# Reading a minibinder's interface with a cupin domain

The target is a cupin type-2 domain-containing protein from Pezizomycotina.

Target sequence: MTRSITTHDANGTAGSVCRIVDIGPDVTSAMHRTFSIDYGVVLEGEVELILDSEETRRLKRGDMAIQRGTNHAWRNVTRTVDENGQRAGWARMLYVLLPILPLQLEGGERLTESVDGMGVARST

Starting binder: ELLKRKKFEVKYGGIKIEVEISLYRDEDDPDRISISILLKPKDENPEDPEDVIKIQFEFVQKIMQIILNL

All structures and binding outcomes here are computed predictions, and none has been measured.

## The third strand and the helix

Q: Does the Arg5Ile/Ile35Thr/Ile37Leu/Phe57Asn variant of the binder enhance binding?

A: No, it reduces predicted binding, so the starting design remains the parent sequence. Binder Phe57 lies against target Tyr39, Val41, Met64, Leu94 and Val96, a greasy patch that probably suits polar asparagine poorly. Arg5Ile also removes the charge that pairs with target Glu55. The variant cannot be placed reliably, and no single mutation can be blamed.

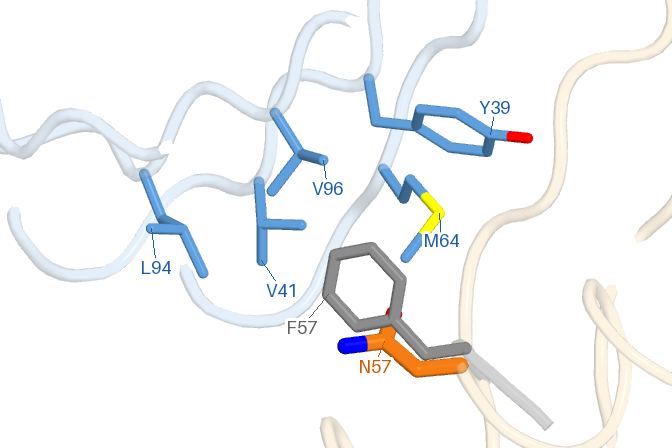
Phe57Asn overlaid on the parent pose near target Tyr39, Val41 and Met64, with the old side chain gray, the new one orange and target residues blue. In every panel, a dashed line is a polar contact in that particular model; the text goes by what most predictions agree on, which may be fewer bonds.

Q: Might Leu38Phe/Met64Lys be expected to bind more poorly?

A: No; it should bind better, and it becomes the parent sequence. Binder Leu38 touches target Arg57 and Ala65, while the larger phenylalanine also reaches Leu49 and Leu59. That added hydrophobic coverage plausibly outweighs the contact with target Tyr39 lost at binder position 64.

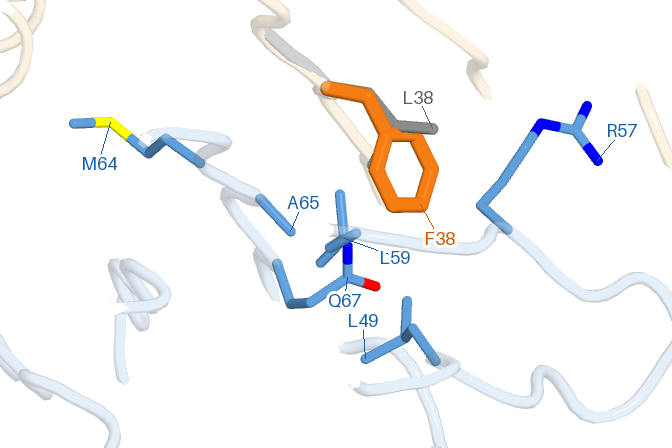
Leu38Phe overlaid in the new pose, beside target Leu49, Arg57, Leu59 and Ala65.

Q: Does Leu39Lys/Glu44Ala/Val52Leu/Val60Glu favour or disfavour binding?

A: It disfavours binding in the prediction and is dropped. Binder Leu39 rests on target Met64, and binder Val60 on target Tyr39 and Ile66; burying charges there is probably costly. Alanine also cannot keep binder Glu44's salt bridge to target Lys60. No dependable bound arrangement emerges.

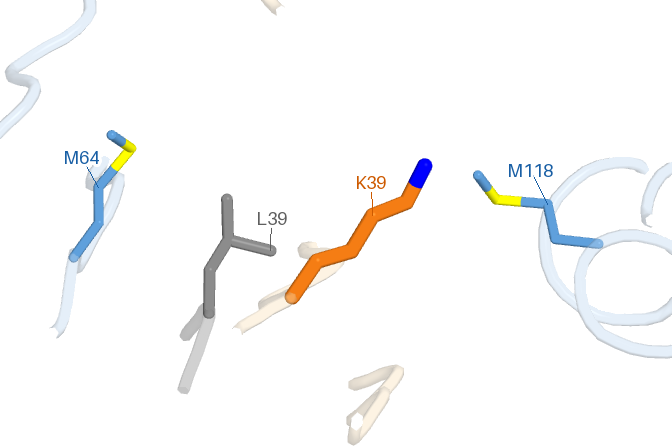
Leu39Lys overlaid on the parent pose, near target Met64 and Met118.

Q: Does Ile37Val/Pro41Arg/Pro49Leu/Leu68Glu make this a weaker binder?

A: No, a far stronger one by prediction, and all four mutations carry forward. Unlike proline, binder Arg41 has a backbone NH to offer, and its main chain hydrogen-bonds to target Lys60 and Asp63. Binder Leu49 adds contact with target Leu43, and binder Glu68 trades packing on target Ile37 for hydrogen bonds to Tyr39 and Arg68. Any of these may contribute.

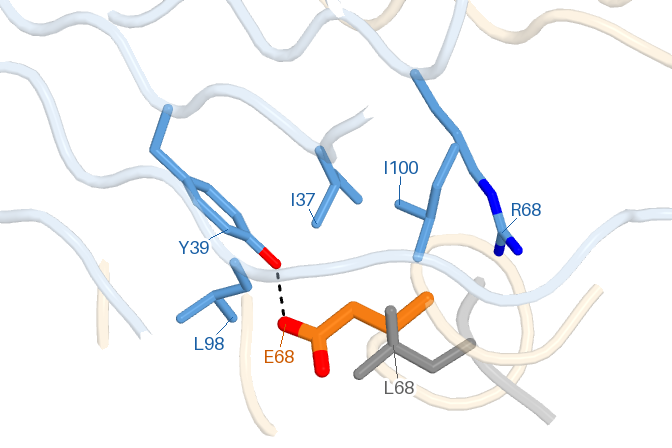
Leu68Glu beside target Ile37, Tyr39 and Arg68.

## The third strand and the ends of the helix

Q: Does Arg32Asp/Leu70Val enhance binding?

A: No, predicted binding is essentially unaltered, and the parent sequence stays. Binder Asp32 gains a salt bridge to target Arg33, but binder Asp28 loses its own, so one pairing may simply replace another. The shorter Val70 also lets go of target Leu103 and Leu111.

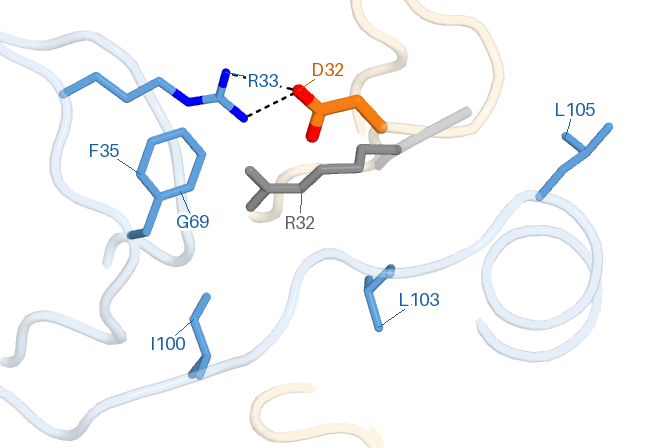
Arg32Asp near target Arg33, Phe35 and Leu103.

Q: Might Arg41Ala/Leu49Val be expected to bind more poorly?

A: No; binding should be similar, and neither mutation is kept. Binder Ala41 retains the backbone hydrogen bond to target Lys60, though not to Asp63, and binder Val49 touches target Arg61 but no longer Leu43. The long arginine and leucine side chains therefore seem dispensable.

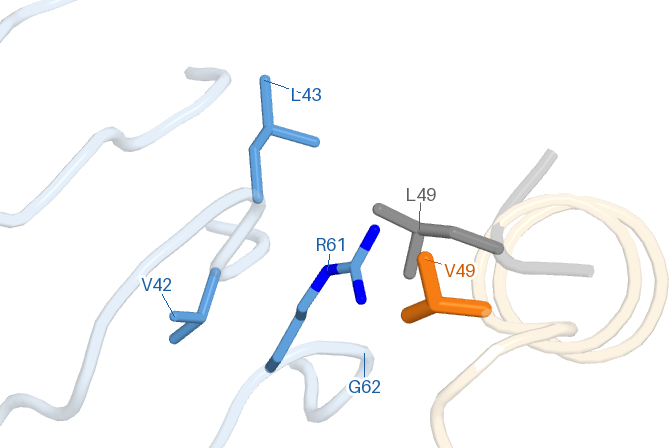
Leu49Val beside target Leu43 and Arg61.

Q: Would Ser36Val/Val60Gly/Leu70Val favour or disfavour binding?

A: It is predicted to favour binding and becomes the parent sequence. Binder Val36 swaps serine's hydrogen bond to target Gln67 for packing, and valine generally suits a strand. Binder Gly60 only grazes target Tyr39 and Ile66. This time binder Val70 holds target Leu103 and Leu111 and adds Gly107, so its contacts appear to depend on the accompanying mutations.

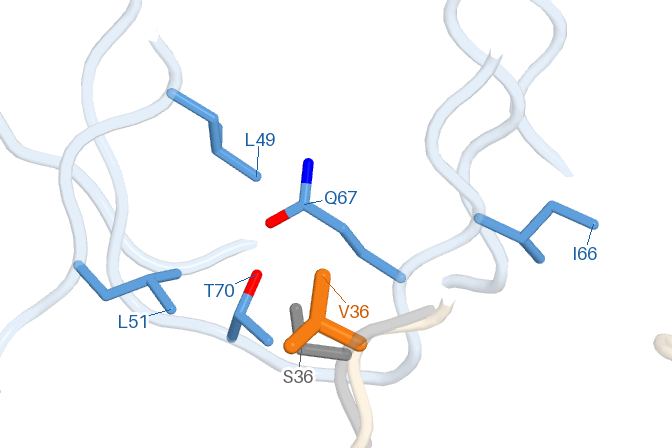
Ser36Val among target Leu49, Leu51 and Gln67.

## Across the sheet and the helix face

Q: Does Phe8Asn/Tyr24Lys make this a weaker binder?

A: Yes, weaker as modelled, so it is set aside. Binder Phe8 covers target Met118 and Gly119, which asparagine hardly reaches. Binder Lys24 gains a salt bridge to target Glu55 and a hydrogen bond to Ser53, but gives up tyrosine's packing on Leu51. The polar gains apparently do not repay the loss of two aromatic rings.

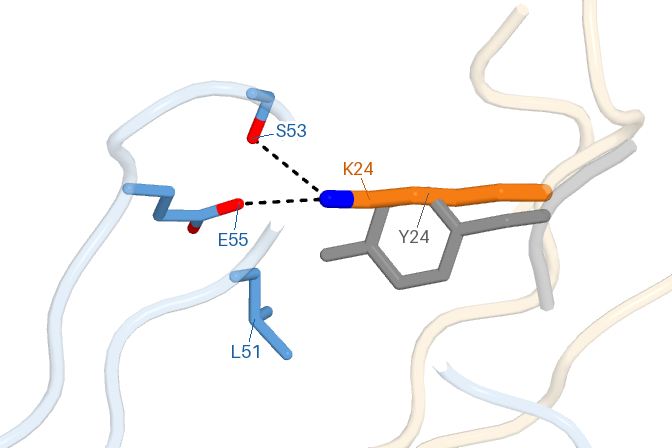
Tyr24Lys beside target Leu51, Ser53 and Glu55.

Q: Does Glu20Asp/Asp26Ser/Leu49Lys/Phe57Ser enhance binding?

A: No, it greatly reduces predicted binding and is discarded. Serine cannot fill the hydrophobic patch beneath binder Phe57, and Asp26Ser removes a charge paired with target Arg33. Both are plausible causes, but without a trustworthy model of this complex the new contacts are unknown.

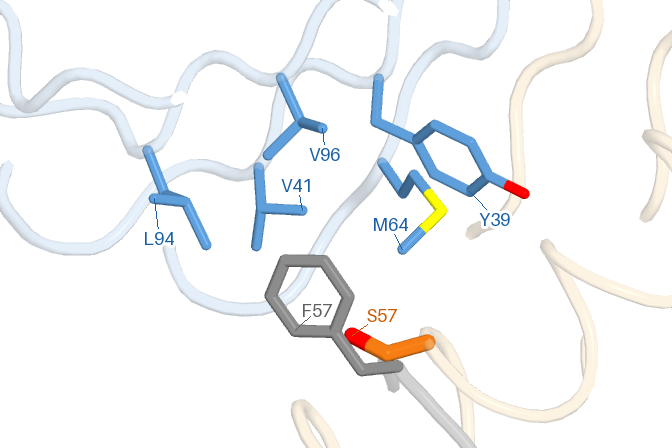
Phe57Ser overlaid on the parent pose, facing target Tyr39, Val41, Met64, Leu94 and Val96.

Q: Might Lys40Arg/Gln61Thr bind more poorly?

A: Yes, much poorer binding is expected, and the parent sequence stands. Binder Lys40 hydrogen-bonds to the backbone of target Arg58, and binder Gln61 to target Tyr39. Neither replacement holds a lasting contact. The binder also shifts, and its Lys4 and Lys6 lose their links to target Asp116.

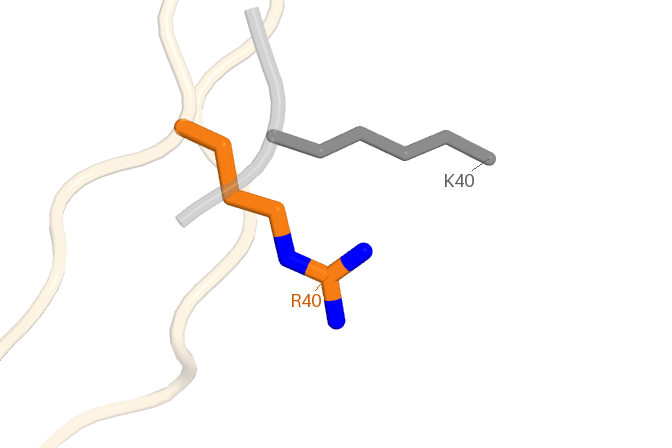
Lys40Arg, with the parent binder laid onto the new pose.

Q: Is Ile35Val/Gln56Met favourable or unfavourable for binding?

A: It is computed to be favourable, and both mutations join the parent sequence. Binder Val35 touches less than isoleucine does, but keeps its backbone pairing with target Arg68 and its packing on Leu111. Binder Met56 loses a hydrogen bond to target Gly62 while staying against Met64, where a nonpolar neighbour may fit better. New packing of binder Ile67 on target Ile37 and Leu111 could also help.

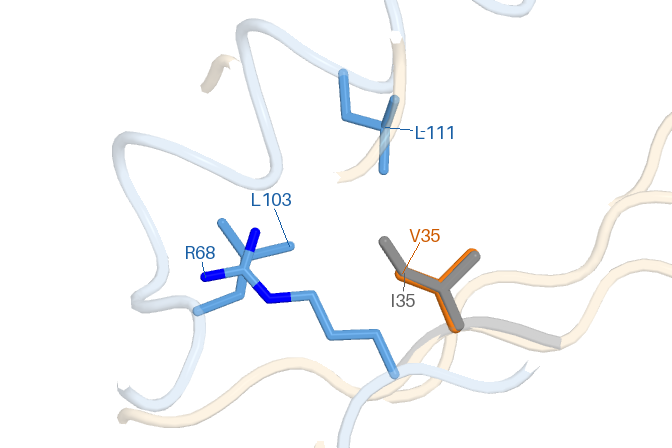
Ile35Val beside target Arg68, Leu103 and Leu111.

Q: Does Lys6Gln/Phe8Leu/Val35Ala/Lys64Glu weaken the binder?

A: Yes, predicted binding is far weaker, and nothing is kept. The binder shifts, its first strand loses contacts with target Val115, Asp116, Met118 and Gly119, and its Ala35 no longer reaches target Leu111. A new salt bridge from binder Glu64 to target Arg68 apparently cannot compensate.

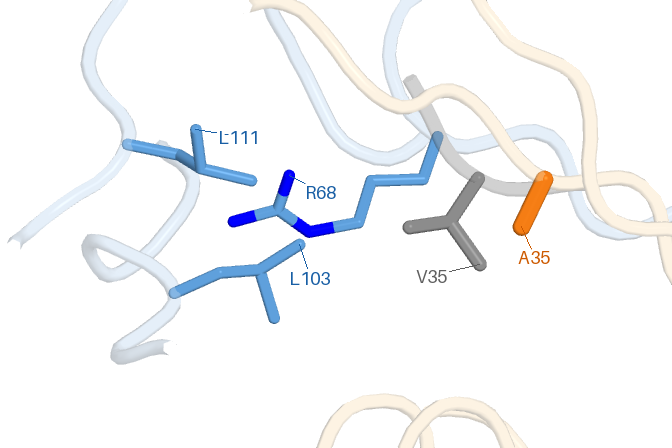
Val35Ala beside target Arg68, Leu103 and Leu111.

Q: Does Leu23Ile/Asp31Asn/Arg32Leu/Leu39Ile enhance binding?

A: No, it reduces modelled binding and is dropped. The new isoleucines add contacts with target Thr112 and Ile66. However, binder Asn31 loses the backbone pairing with target Leu105, binder Leu32 loses packing on target Phe35, and binder Ser34 loses hydrogen bonds to target Arg33 and Gly69. Loosening the start of the third strand probably costs more than is gained.

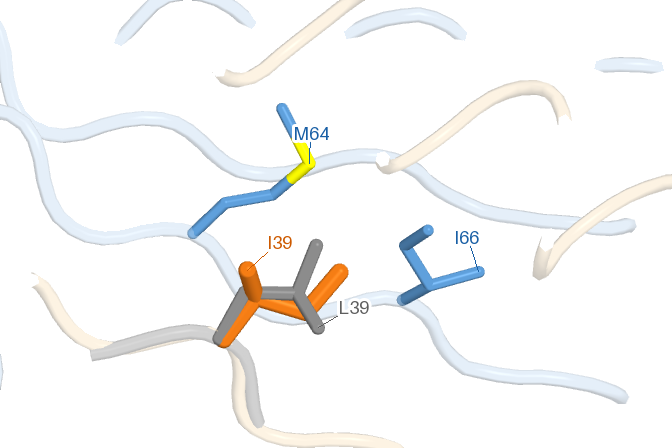
Leu39Ile against target Met64 and Ile66.

## The helix and the binder's tail

Q: Might Arg41Lys/Ile53Leu/Gly60His/Glu68Ser bind more poorly?

A: Yes, far poorer binding is expected, so the parent sequence remains. Binder Lys41 keeps the backbone bond to target Asp63, but binder Leu53 loses target Val41 and Leu43. Binder His60 engages target Tyr39 while binder Phe57 loses both that residue and Leu94, suggesting that the helix sits less well.

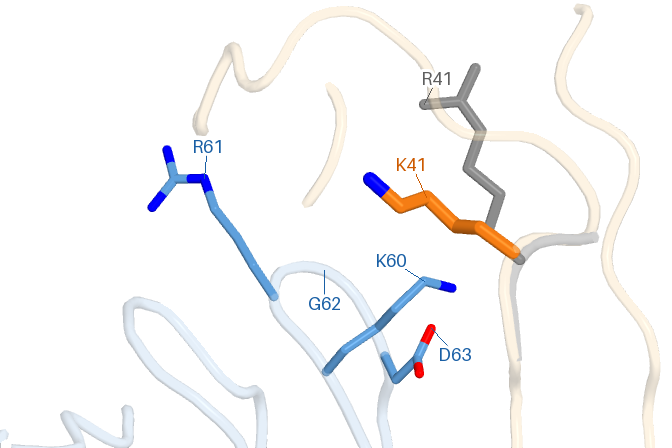
Arg41Lys near target Lys60, Arg61, Gly62 and Asp63.

Q: Does Phe57Glu/Val70Leu favour or disfavour binding?

A: It strongly disfavours predicted binding and is not retained. Binder Glu57 keeps none of phenylalanine's contacts, as one would expect of a charge facing a hydrophobic patch. Binder Leu70 also leaves target Leu103 and Leu111, but earlier parent sequences accommodate that leucine, making Phe57Glu the likelier cause.

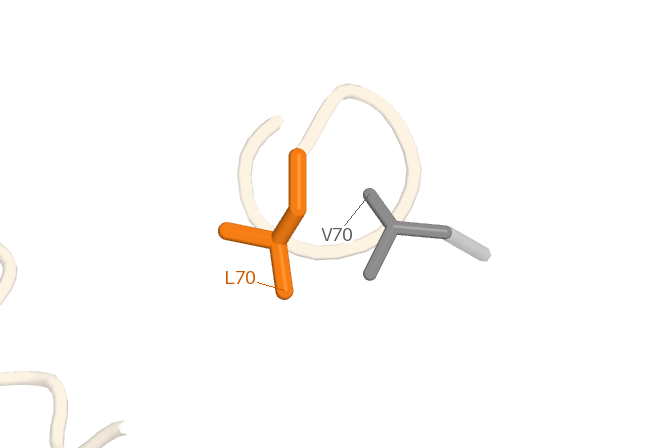
Val70Leu, with the parent binder laid onto the new pose.

## The third strand and its surroundings

Q: Does Lys6Arg/Phe38Pro/Gly60Tyr make this a weaker binder?

A: Yes, much weaker by prediction, and it is discarded. No reliable placement is found, so the reasons are inferred. Proline removes binder Phe38's ring from target Leu49 and Leu59 and may distort the pairing strand, while tyrosine at binder position 60 may crowd target Tyr39 and Ile66.

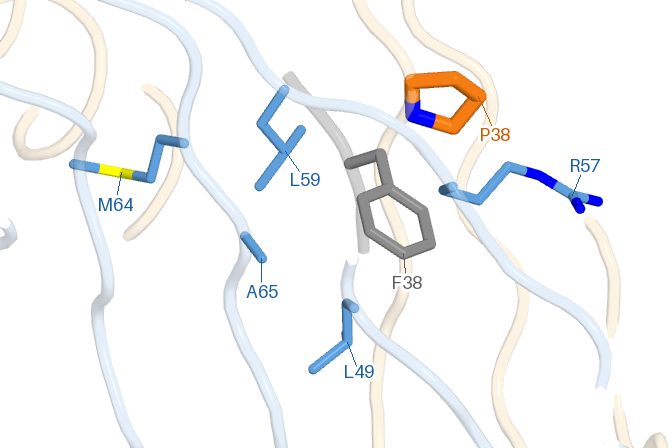
Phe38Pro overlaid on the parent pose, near target Leu49, Arg57, Leu59 and Ala65.

Q: Does Lys40Arg/Glu44Tyr enhance binding?

A: No, computed binding is about the same, and the parent sequence is unchanged. Binder Arg40 keeps lysine's contacts with target Arg58, Leu59 and Asp63, despite approaching the positive Arg57. Binder position 44 has no stable contact before or after. Since arginine is tolerated here, the earlier Lys40Arg/Gln61Thr loss may reflect Gln61Thr or that step's different background.

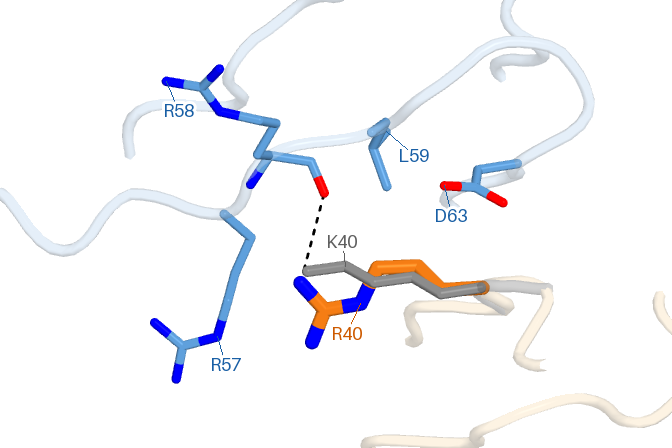
Lys40Arg beside target Arg57, Arg58, Leu59 and Asp63.

Q: Might Ile33Lys/Lys40Ile bind more poorly?

A: Yes, poorer binding is expected, and both mutations are dropped. Binder Ile33 pairs its backbone with target Leu103 and nestles against Leu103 and Leu105; lysine does neither, perhaps because its charge suits those leucines badly. Binder Ile40 still touches target Asp63 but loses the hydrogen bond to Arg58.

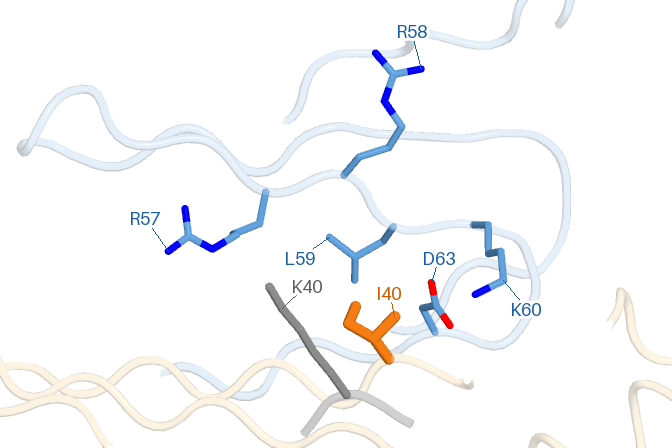
Lys40Ile near target Arg58, Leu59 and Asp63.

Q: Would Glu44Asp/Glu68Pro favour or disfavour binding?

A: It is predicted to disfavour binding, so the parent sequence stays. Binder position 44 remains unengaged. Glu68 by now only brushes the target, whereas Pro68 touches target Leu103 and makes a backbone hydrogen bond to Arg68, so the local contacts do not explain the decline. Proline may disturb the helix end, and elsewhere binder Val35 loses target Leu111.

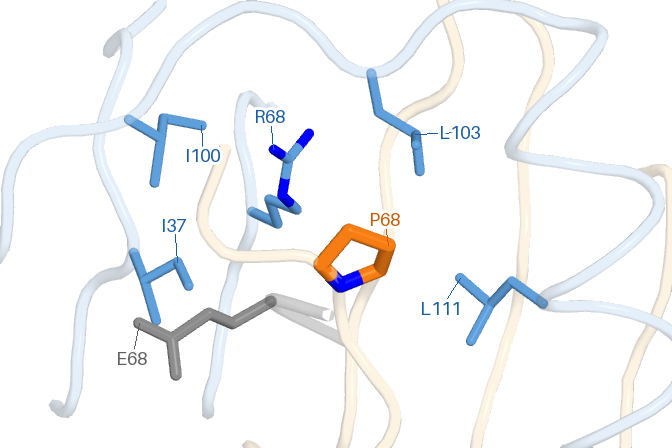
Glu68Pro among target Ile37, Arg68 and Leu103.

## The whole interface

The best design comes from the Ile35Val/Gln56Met step and is predicted to bind far better than the start, with a confidently modelled interface. It carries Ile35Val/Ser36Val/Ile37Val/Leu38Phe/Pro41Arg/Pro49Leu/Gln56Met/Val60Gly/Met64Lys/Leu68Glu/Leu70Val.

Final binder: ELLKRKKFEVKYGGIKIEVEISLYRDEDDPDRISVVVFLKRKDENPEDLEDVIKIMFEFGQKIKQIIENV

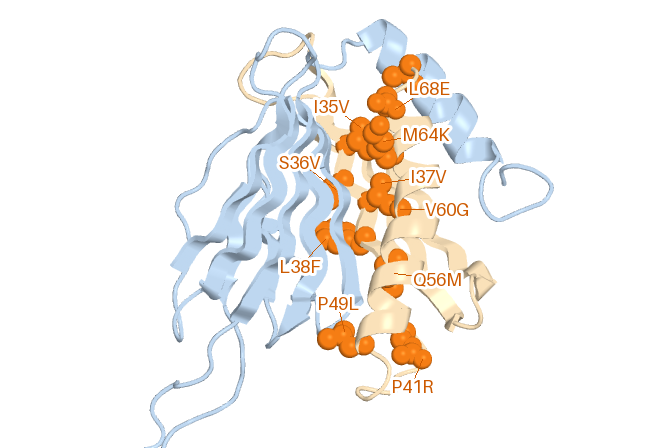
The final complex, with the target pale blue, the binder pale orange and side chains that differ from the start as orange spheres.

The predictions favour a binder strand whose residues 35, 37 and 39 pair backbone to backbone with target Arg68, Ile66 and Met64. Along it, they favour a hydrophobic residue at 33, valines at 35 to 37, an aromatic ring at 38 and lysine or arginine at 40.

On the helix they favour Phe57 over the target's Tyr39, Val41, Met64, Leu94 and Val96, supported by nonpolar residues at 49, 53 and 56, a small residue at 60 and probably Gln61. At the edges, they favour binder Phe8 on target Met118, binder Tyr24 on target Leu51, and the binder's Lys4 and Lys6 near target Asp116.

They argue against polar replacements for Phe57, charges at binder positions 33, 39 or 60, proline in the pairing strand, and trading hydrophobic packing for a new salt bridge. Because every step combines mutations, each single-position preference remains an inference.